# Side-chain changes in a minibinder against a RelE/ParE family toxin

A phenylalanine in a loop, just past the end of a strand, marks this site on a bacterial RelE/ParE family toxin from a type II toxin-antitoxin system. Leucines and acidic residues share the surface with it.

Target sequence: MKIMDGQTDVSSLADLGSVAVRLLCSGDFTALATQFGYALAYDRDPAVAIREELALSLSDLGASTLGPPPDQLPSVSYFEPNDTRLFALVEQYIPTDRTGHVLLELIVSSQGADKHVVLEQISAAA

Starting 66-residue minibinder: DREVKAKIAALIDSDLPQAAFDARVDELNEEVRGVPDRKLAAHFRQILRIARENRDPEKLRRLLNQ

Structure prediction before any mutation:
């Protein structure tokens, strides 16, 4: 997803994180893949890769389902100036039907004046 | 994590054939999942991604030490 017109402030990025979290929680892997892509899809269909990674994360936690989207906004952190094009990280811990959480991470990268947001990782977290 | 950083540095300096290099990148990506500092983990993943695209040891060393 390309970000236009300097929408790289905390509020704007957190709102994008909330969109991604809602899509994951509703099981709309196609919409999530269409809007954000998936950095770890490799040679798989991105929607299939997201579904598989969520299933693995839930299994690692002994959980069956994600809980509802949390009320807290996703956290946003910025990288110091660097040559890797990394600009910001957006994180949200999502509750499950057990004690563990699934962590969703978006990466914001820069290429010239443009910024791009991509789904970076879905993982099991305590 | 200093241990993961050292392993990435060793990979950058290696003379592995390309297939073995790519396999080592995949192994290190799994270890990066365990790095608690999520920004540092993302930085390591990005370096490994760049390494797989363009194996330039001098550039990769510079990126790793930023």
């Amino acid at each position: 997803m390309k970000i236009m017109d300097g929408q790289t402030d905390v509020s704007s990025l957190a709102d994008l994180g909330s969109v991604a979290v809602r899509l994951l929680c509703s099981g709309d892997f196609t919409a999530l893949a269409t809007q954000f892509g998936y950095a770890l899809a490799y040679d798989r269909d991105p929607a299939v890769a997201i579904r598989e990674e969520l299933a693995l994360s839930l299994s690692d936690l002994g959980a069956s389902t994600l809980g509802p989207p949390p009320d807290q906004l996703p956290s946003v952190s910025y990288f110091e100036p660097n040559d890797t094009r990394l600009f910001a990280l957006v994180e949200q811990y999502i509750p499950t039907d057990r004690t563990g959480h699934v962590l969703l991470e978006l990466i914001v990268s820069s290429q010239g004046a443009d910024k791009h947001v991509v789904l970076e990782q879905i993982s099991a977290a305590a | 994590d200093r241990e993961v950083k050292a392993k990435i540095a060793a990979l950058i300096d290696s003379d592995l054939p390309q297939a073995a290099f790519d396999a080592r990148v995949d192994e290190l990506n799994e270890e990066v999942r365990g790095v608690p500092d999520r920004k540092l983990a993302a930085h390591f993943r990005q370096i490994l991604r760049i390494a797989r695209e363009n194996r330039d040891p001098e550039k990769l060393r510079r990126l790793l030490n930023q």

That residue, target Phe79, meets the binder's third helix. All structures and binding effects here are predicted by computation, not measured in a laboratory. Each variant changes the working design, meaning the best binder so far, and is compared with it.

## R38I and K39Q

Problem: In helix 3, Arg38 forms a salt bridge with target Glu105, and Lys39 hydrogen-bonds to the backbone of target Tyr78. What do isoleucine and glutamine do here?

Solution: Predicted affinity decreases. Ile38 touches target Leu89 and Gln39 touches target Phe79, but both polar links vanish, a likely cause.

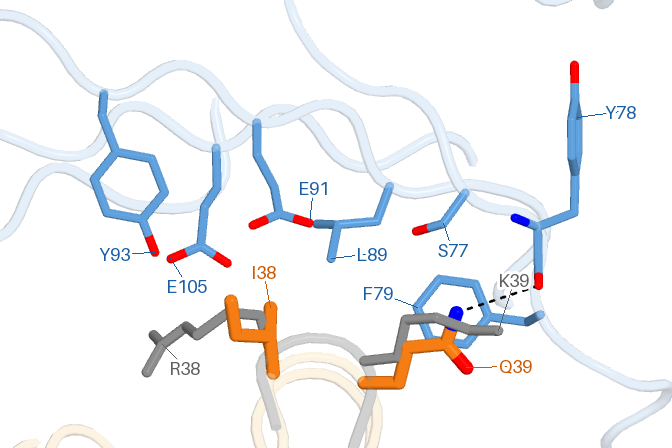
R38I and K39Q near target Tyr78, Phe79, Leu89 and Glu105, with old side chains gray, new ones orange and target residues blue. Here and below, any dashes link polar atoms that lie close in one sampled model; the text follows the consensus of the predictions, so the two can differ.

## V32I and L60D

Problem: Neither Val32 in helix 2 nor Leu60 in helix 4 steadily touches the target. Can changing them matter?

Solution: The pair is predicted to boost binding and joins the working design. Neither new residue makes steady contact, but binder His43 now engages target Phe79, Asn82 and Thr84, suggesting an indirect effect.

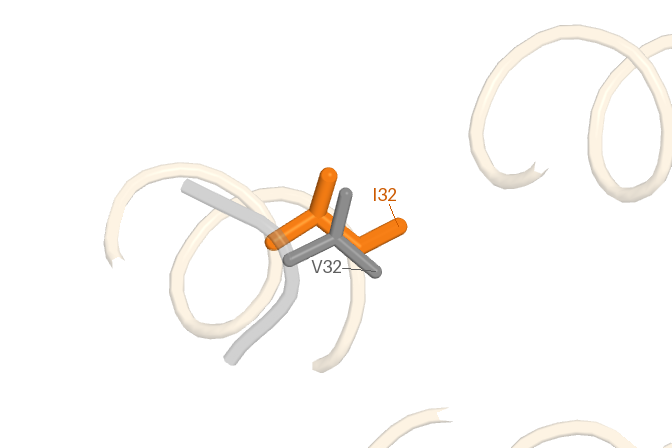
V32I, with no target residue close enough to draw.

## R38S and I50H

Problem: Arg38 lies against target Glu91 and pairs with Glu105, while Ile50, also in helix 3, grazes target Thr84 and Arg85. How do serine and histidine compare?

Solution: They are predicted to diminish binding. Ser38 hydrogen-bonds to target Glu91, probably a poor substitute for the salt bridge. His50 lacks steady contact, and binder Lys59 nears the similarly charged target Arg85.

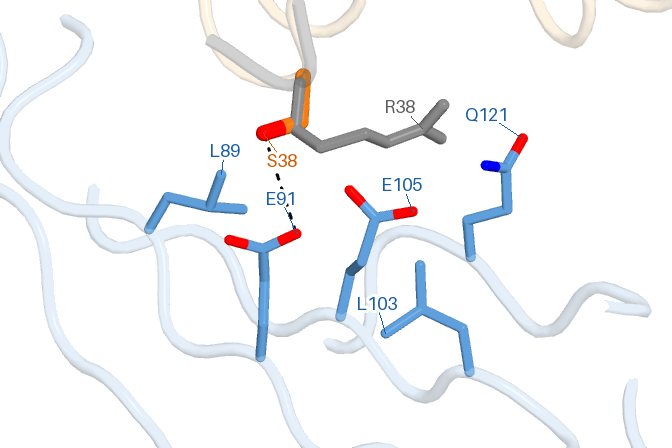
R38S near target Glu91, Leu103 and Glu105.

## K39V and R52F

Problem: Lys39 contacts the target's Tyr78 backbone and Phe79, and Arg52 in helix 3 rests against target Tyr42. What if both become hydrophobic?

Solution: Predicted affinity holds about level, and the working design stays. Val39 loses the backbone bond, but both replacements keep their aromatic neighbors, which may suffice.

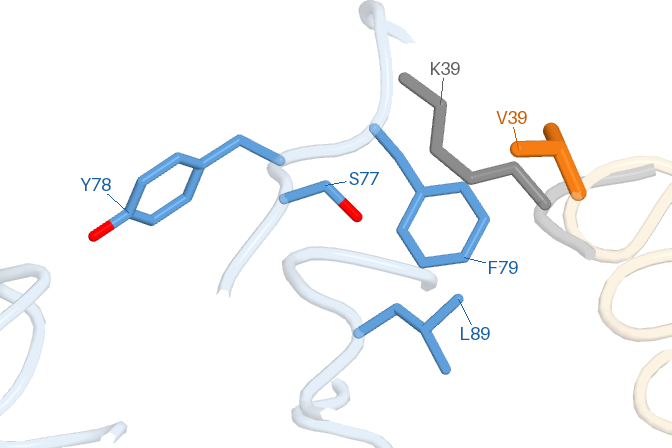
K39V near target Tyr78 and Phe79.

## I47E and Q66H

Problem: Ile47 in helix 3 touches target Thr84, and terminal Gln66 hydrogen-bonds to the backbone of target Asp83. What follows from replacing both?

Solution: Predicted affinity decreases. Glu47 only brushes target Thr84, His66 has no steady partner, and binder Leu63 loses contact too. A looser hold on this target loop is the likely reason.

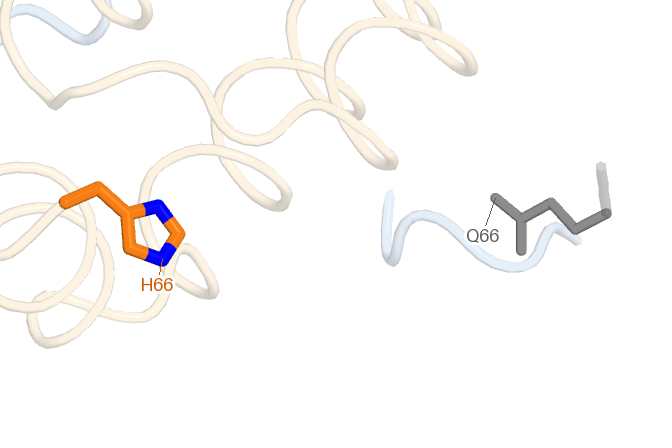
Q66H, with the old binder overlaid on the new pose and no target residue close enough to draw.

## R45K and Q66Y

Problem: Arg45 in helix 3 pairs with target Glu105 and Glu120, while Gln66 holds target Asp83. How do lysine and tyrosine fare?

Solution: This variant is predicted to diminish binding. Lys45 keeps target Glu120 but loses Glu105, and Tyr66 merely skims target Pro81 and Asn82. Either change could be responsible.

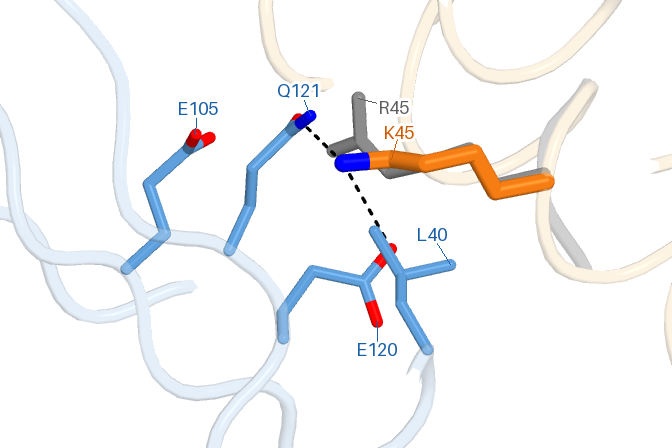
R45K near target Glu105, Glu120 and Gln121.

## D1S and R33K

Problem: Asp1 has no steady target contact. Arg33 in helix 2 pairs with target Glu53 and hydrogen-bonds to the target's Ile122 backbone. What do serine and lysine bring?

Solution: Predicted affinity increases, and both changes carry forward. Ser1 remains free, while Lys33 keeps the salt bridge and trades the backbone bond for contact with target Ser123. These contacts do not clearly explain the gain.

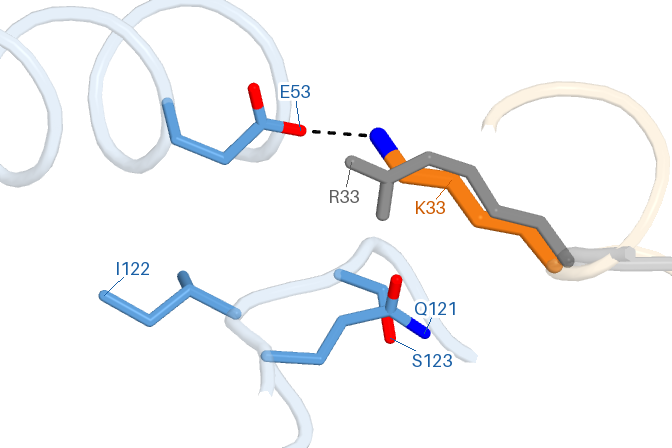
R33K near target Glu53, Ile122 and Ser123.

## N29W and Q66E

Problem: Asn29 in helix 2 grazes target Leu40, and Gln66 bonds to the target's Asp83 backbone. What do a large ring and an acid do?

Solution: Predicted binding is about unchanged, so neither is kept. Trp29 settles against target Leu40. Glu66 retains the backbone bond, though repulsion from target Asp83 may offset the added packing.

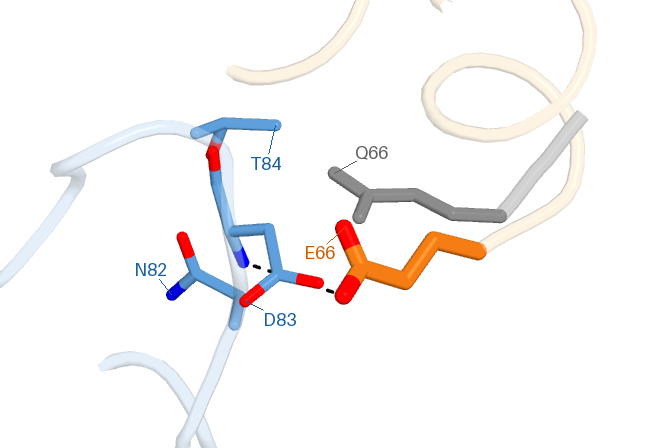
Q66E near target Asn82, Asp83 and Thr84.

## R45N and Q46S

Problem: Arg45 bridges target Glu105 and Glu120, while neighboring Gln46 bonds to the target's Thr84 backbone and touches Leu86. What happens with shorter polar residues?

Solution: Predicted affinity stays similar, and the working design stands. Asn45 hydrogen-bonds to target Glu120 and Gln121, and Ser46 keeps the backbone bond. Salt bridges from position 45 appear dispensable.

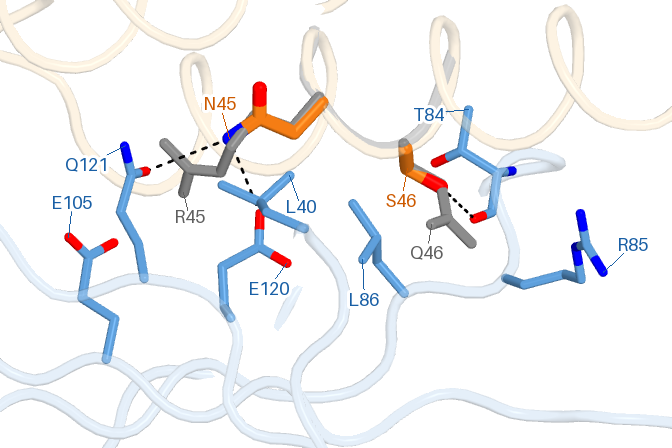
R45N and Q46S near target Thr84, Leu86, Glu120 and Gln121.

## Q46Y and Q66Y

Problem: Gln46 and Gln66 hydrogen-bond to the target backbone at Thr84 and Asp83, respectively. What if both become tyrosine?

Solution: Predicted affinity decreases sharply. Tyr46 keeps the packing without the bond, Tyr66 shifts to the target's Pro81 backbone, and binder His43 loses its bond to target Thr84. Bulky rings probably fit this loop poorly.

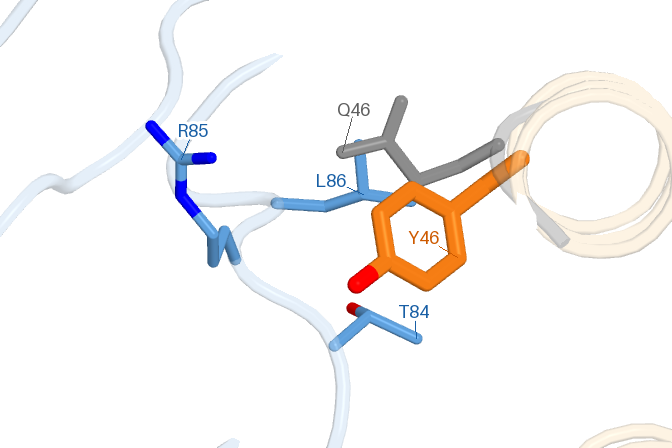
Q46Y near target Thr84, Arg85 and Leu86.

## K59E and L63F

Problem: In helix 4, Lys59 lacks steady contact and Leu63 leans on target Asp83 and Thr84. Do a reversed charge and a ring matter?

Solution: Predicted binding hardly moves, and neither is adopted. Glu59 stays free and Phe63 keeps the same neighbors, suggesting tolerance at both positions.

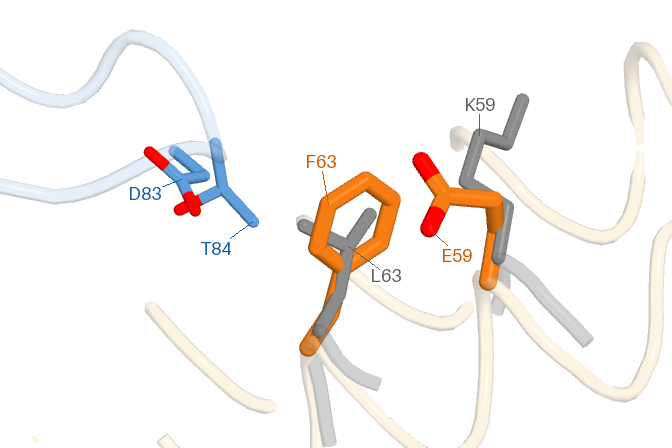
L63F and K59E, with target Asp83 and Thr84.

## S1D and D26F

Problem: Ser1 has no steady partner, and Asp26 in helix 2 brushes target Tyr42. What comes of aspartate and phenylalanine here?

Solution: Predicted affinity is much the same, so the working design remains. Neither replacement steadily touches the target. This hints that R33K mattered more than D1S earlier, though neither is tested alone.

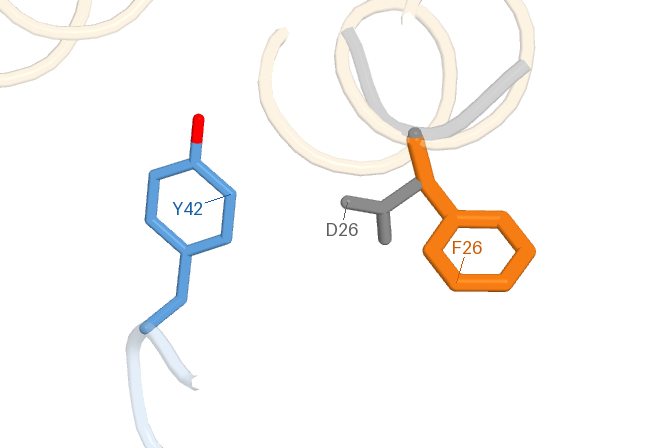
D26F, with target Tyr42.

## K33Y and Q46M

Problem: Lys33 pairs with target Glu53, and Gln46 bonds to the target's Thr84 backbone. How do less polar residues perform?

Solution: They are predicted to diminish binding greatly. No reliable bound arrangement emerges, so new contacts cannot be assigned. Losing both the charge and the amide is a plausible cause.

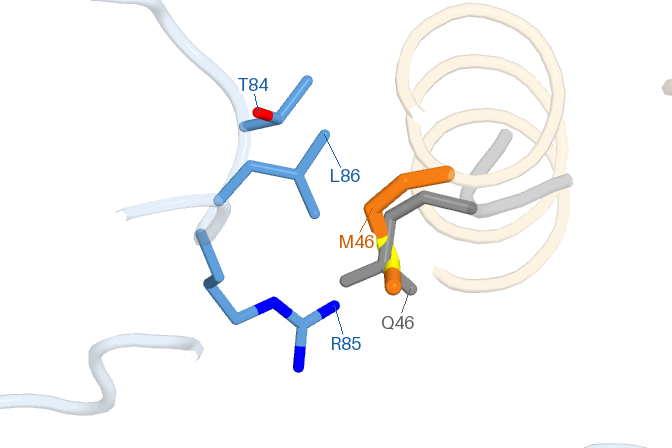
Q46M, with target Thr84, Arg85 and Leu86.

## R45N and R52H

Problem: Arg45 pairs with target Glu105 and Glu120, while Arg52 touches target Tyr42 and pairs with Asp43. What results from replacing both arginines?

Solution: The changes are predicted to boost binding and enter the working design. Asn45 hydrogen-bonds to target Glu120, and His52 stays against target Tyr42. Binder Val25, Arg38 and Gln66 gain contacts with target Tyr42, Gln121 and Thr84, respectively. The smaller residues may let the interface settle, but neither earns sole credit.

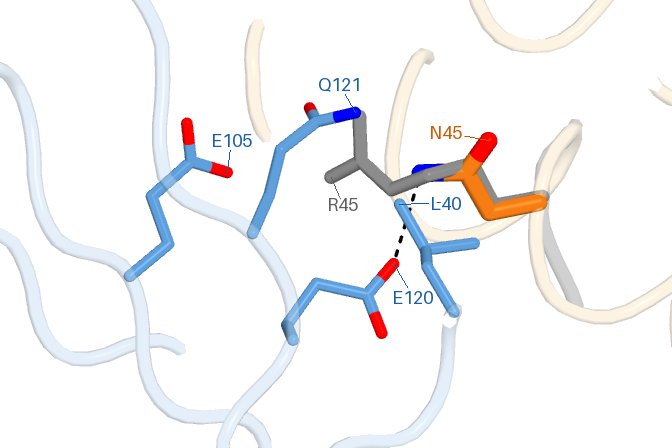
R45N near target Glu105, Glu120 and Gln121.

## R38S and H52K

Problem: Arg38 contacts target Glu91, Leu103, Glu105 and Gln121, and His52 meets target Tyr42. What do serine and lysine do in this setting?

Solution: Predicted affinity decreases. Lys52 still touches target Tyr42, but Ser38 reaches only target Glu91, and binder Ala42 and His43 lose target Phe79. The missing arginine is the likelier cause.

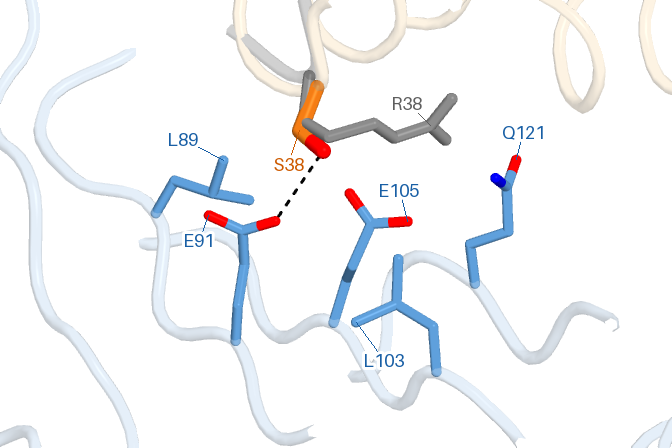
R38S near target Glu91, Leu103, Glu105 and Gln121.

## R38N and Q66H

Problem: Arg38 engages the target's strands around Glu105, and Gln66 bonds to target Asp83 and Thr84. How do asparagine and histidine compare?

Solution: A large decrease in affinity is predicted. The binder sits differently, with Asn38 bonding to target Arg85 and Ser109, and His66 to target Glu53. The original residues probably help set its orientation.

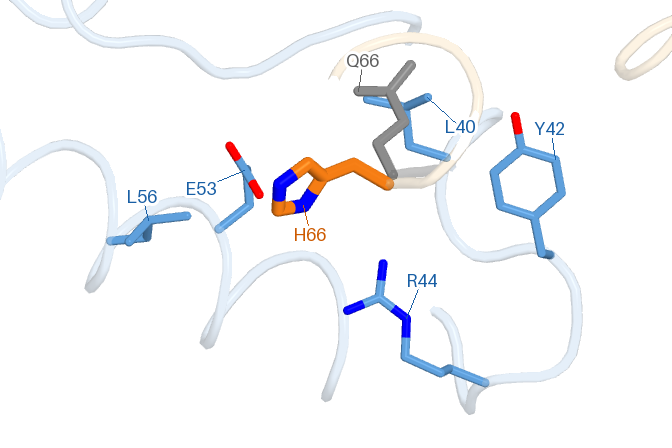
Q66H, with the old binder overlaid on the new pose, near target Leu40, Tyr42 and Glu53.

## The final design

The best design carries D1S, V32I, R33K, R45N, R52H and L60D, and its predicted binding is far better than the starting binder's.

Final sequence: SREVKAKIAALIDSDLPQAAFDARVDELNEEIKGVPDRKLAAHFNQILRIAHENRDPEKDRRLLNQ

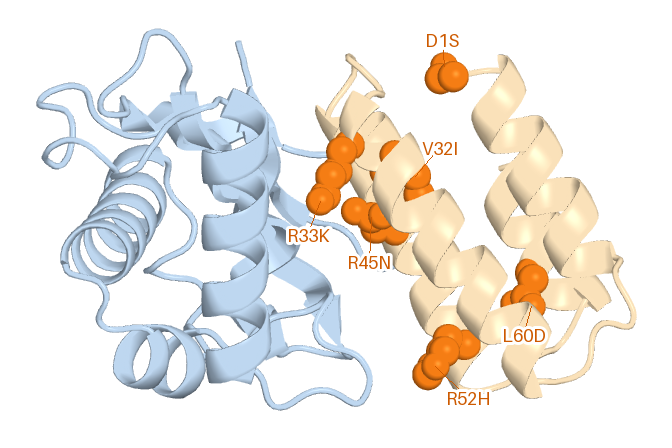
The final complex, with the target pale blue, the binder pale orange and side chains that differ from the start as orange spheres.

## What this target wants

The predictions favor an interface carried by binder helix 3, although paired changes make each position's role an inference. Position 38 favors arginine, long and positive enough to pair with target Glu105. Binder Lys39, Ala42 and His43 cover target Phe79, while Asn45 and Arg49 engage target Glu120. Binder His52 lies against target Tyr42, a contact other side chains also make.

The target loop around Asp83 and Thr84 favors polar side chains that bond to its backbone. Glutamine suits binder positions 46 and 66, with serine and glutamate, respectively, apparently tolerated. In helix 2, position 33 favors a positive residue such as lysine facing target Glu53.

The predictions argue against short or neutral residues at 38, aromatic rings at 66, bulky hydrophobic residues at 46, and removing the charge at 33.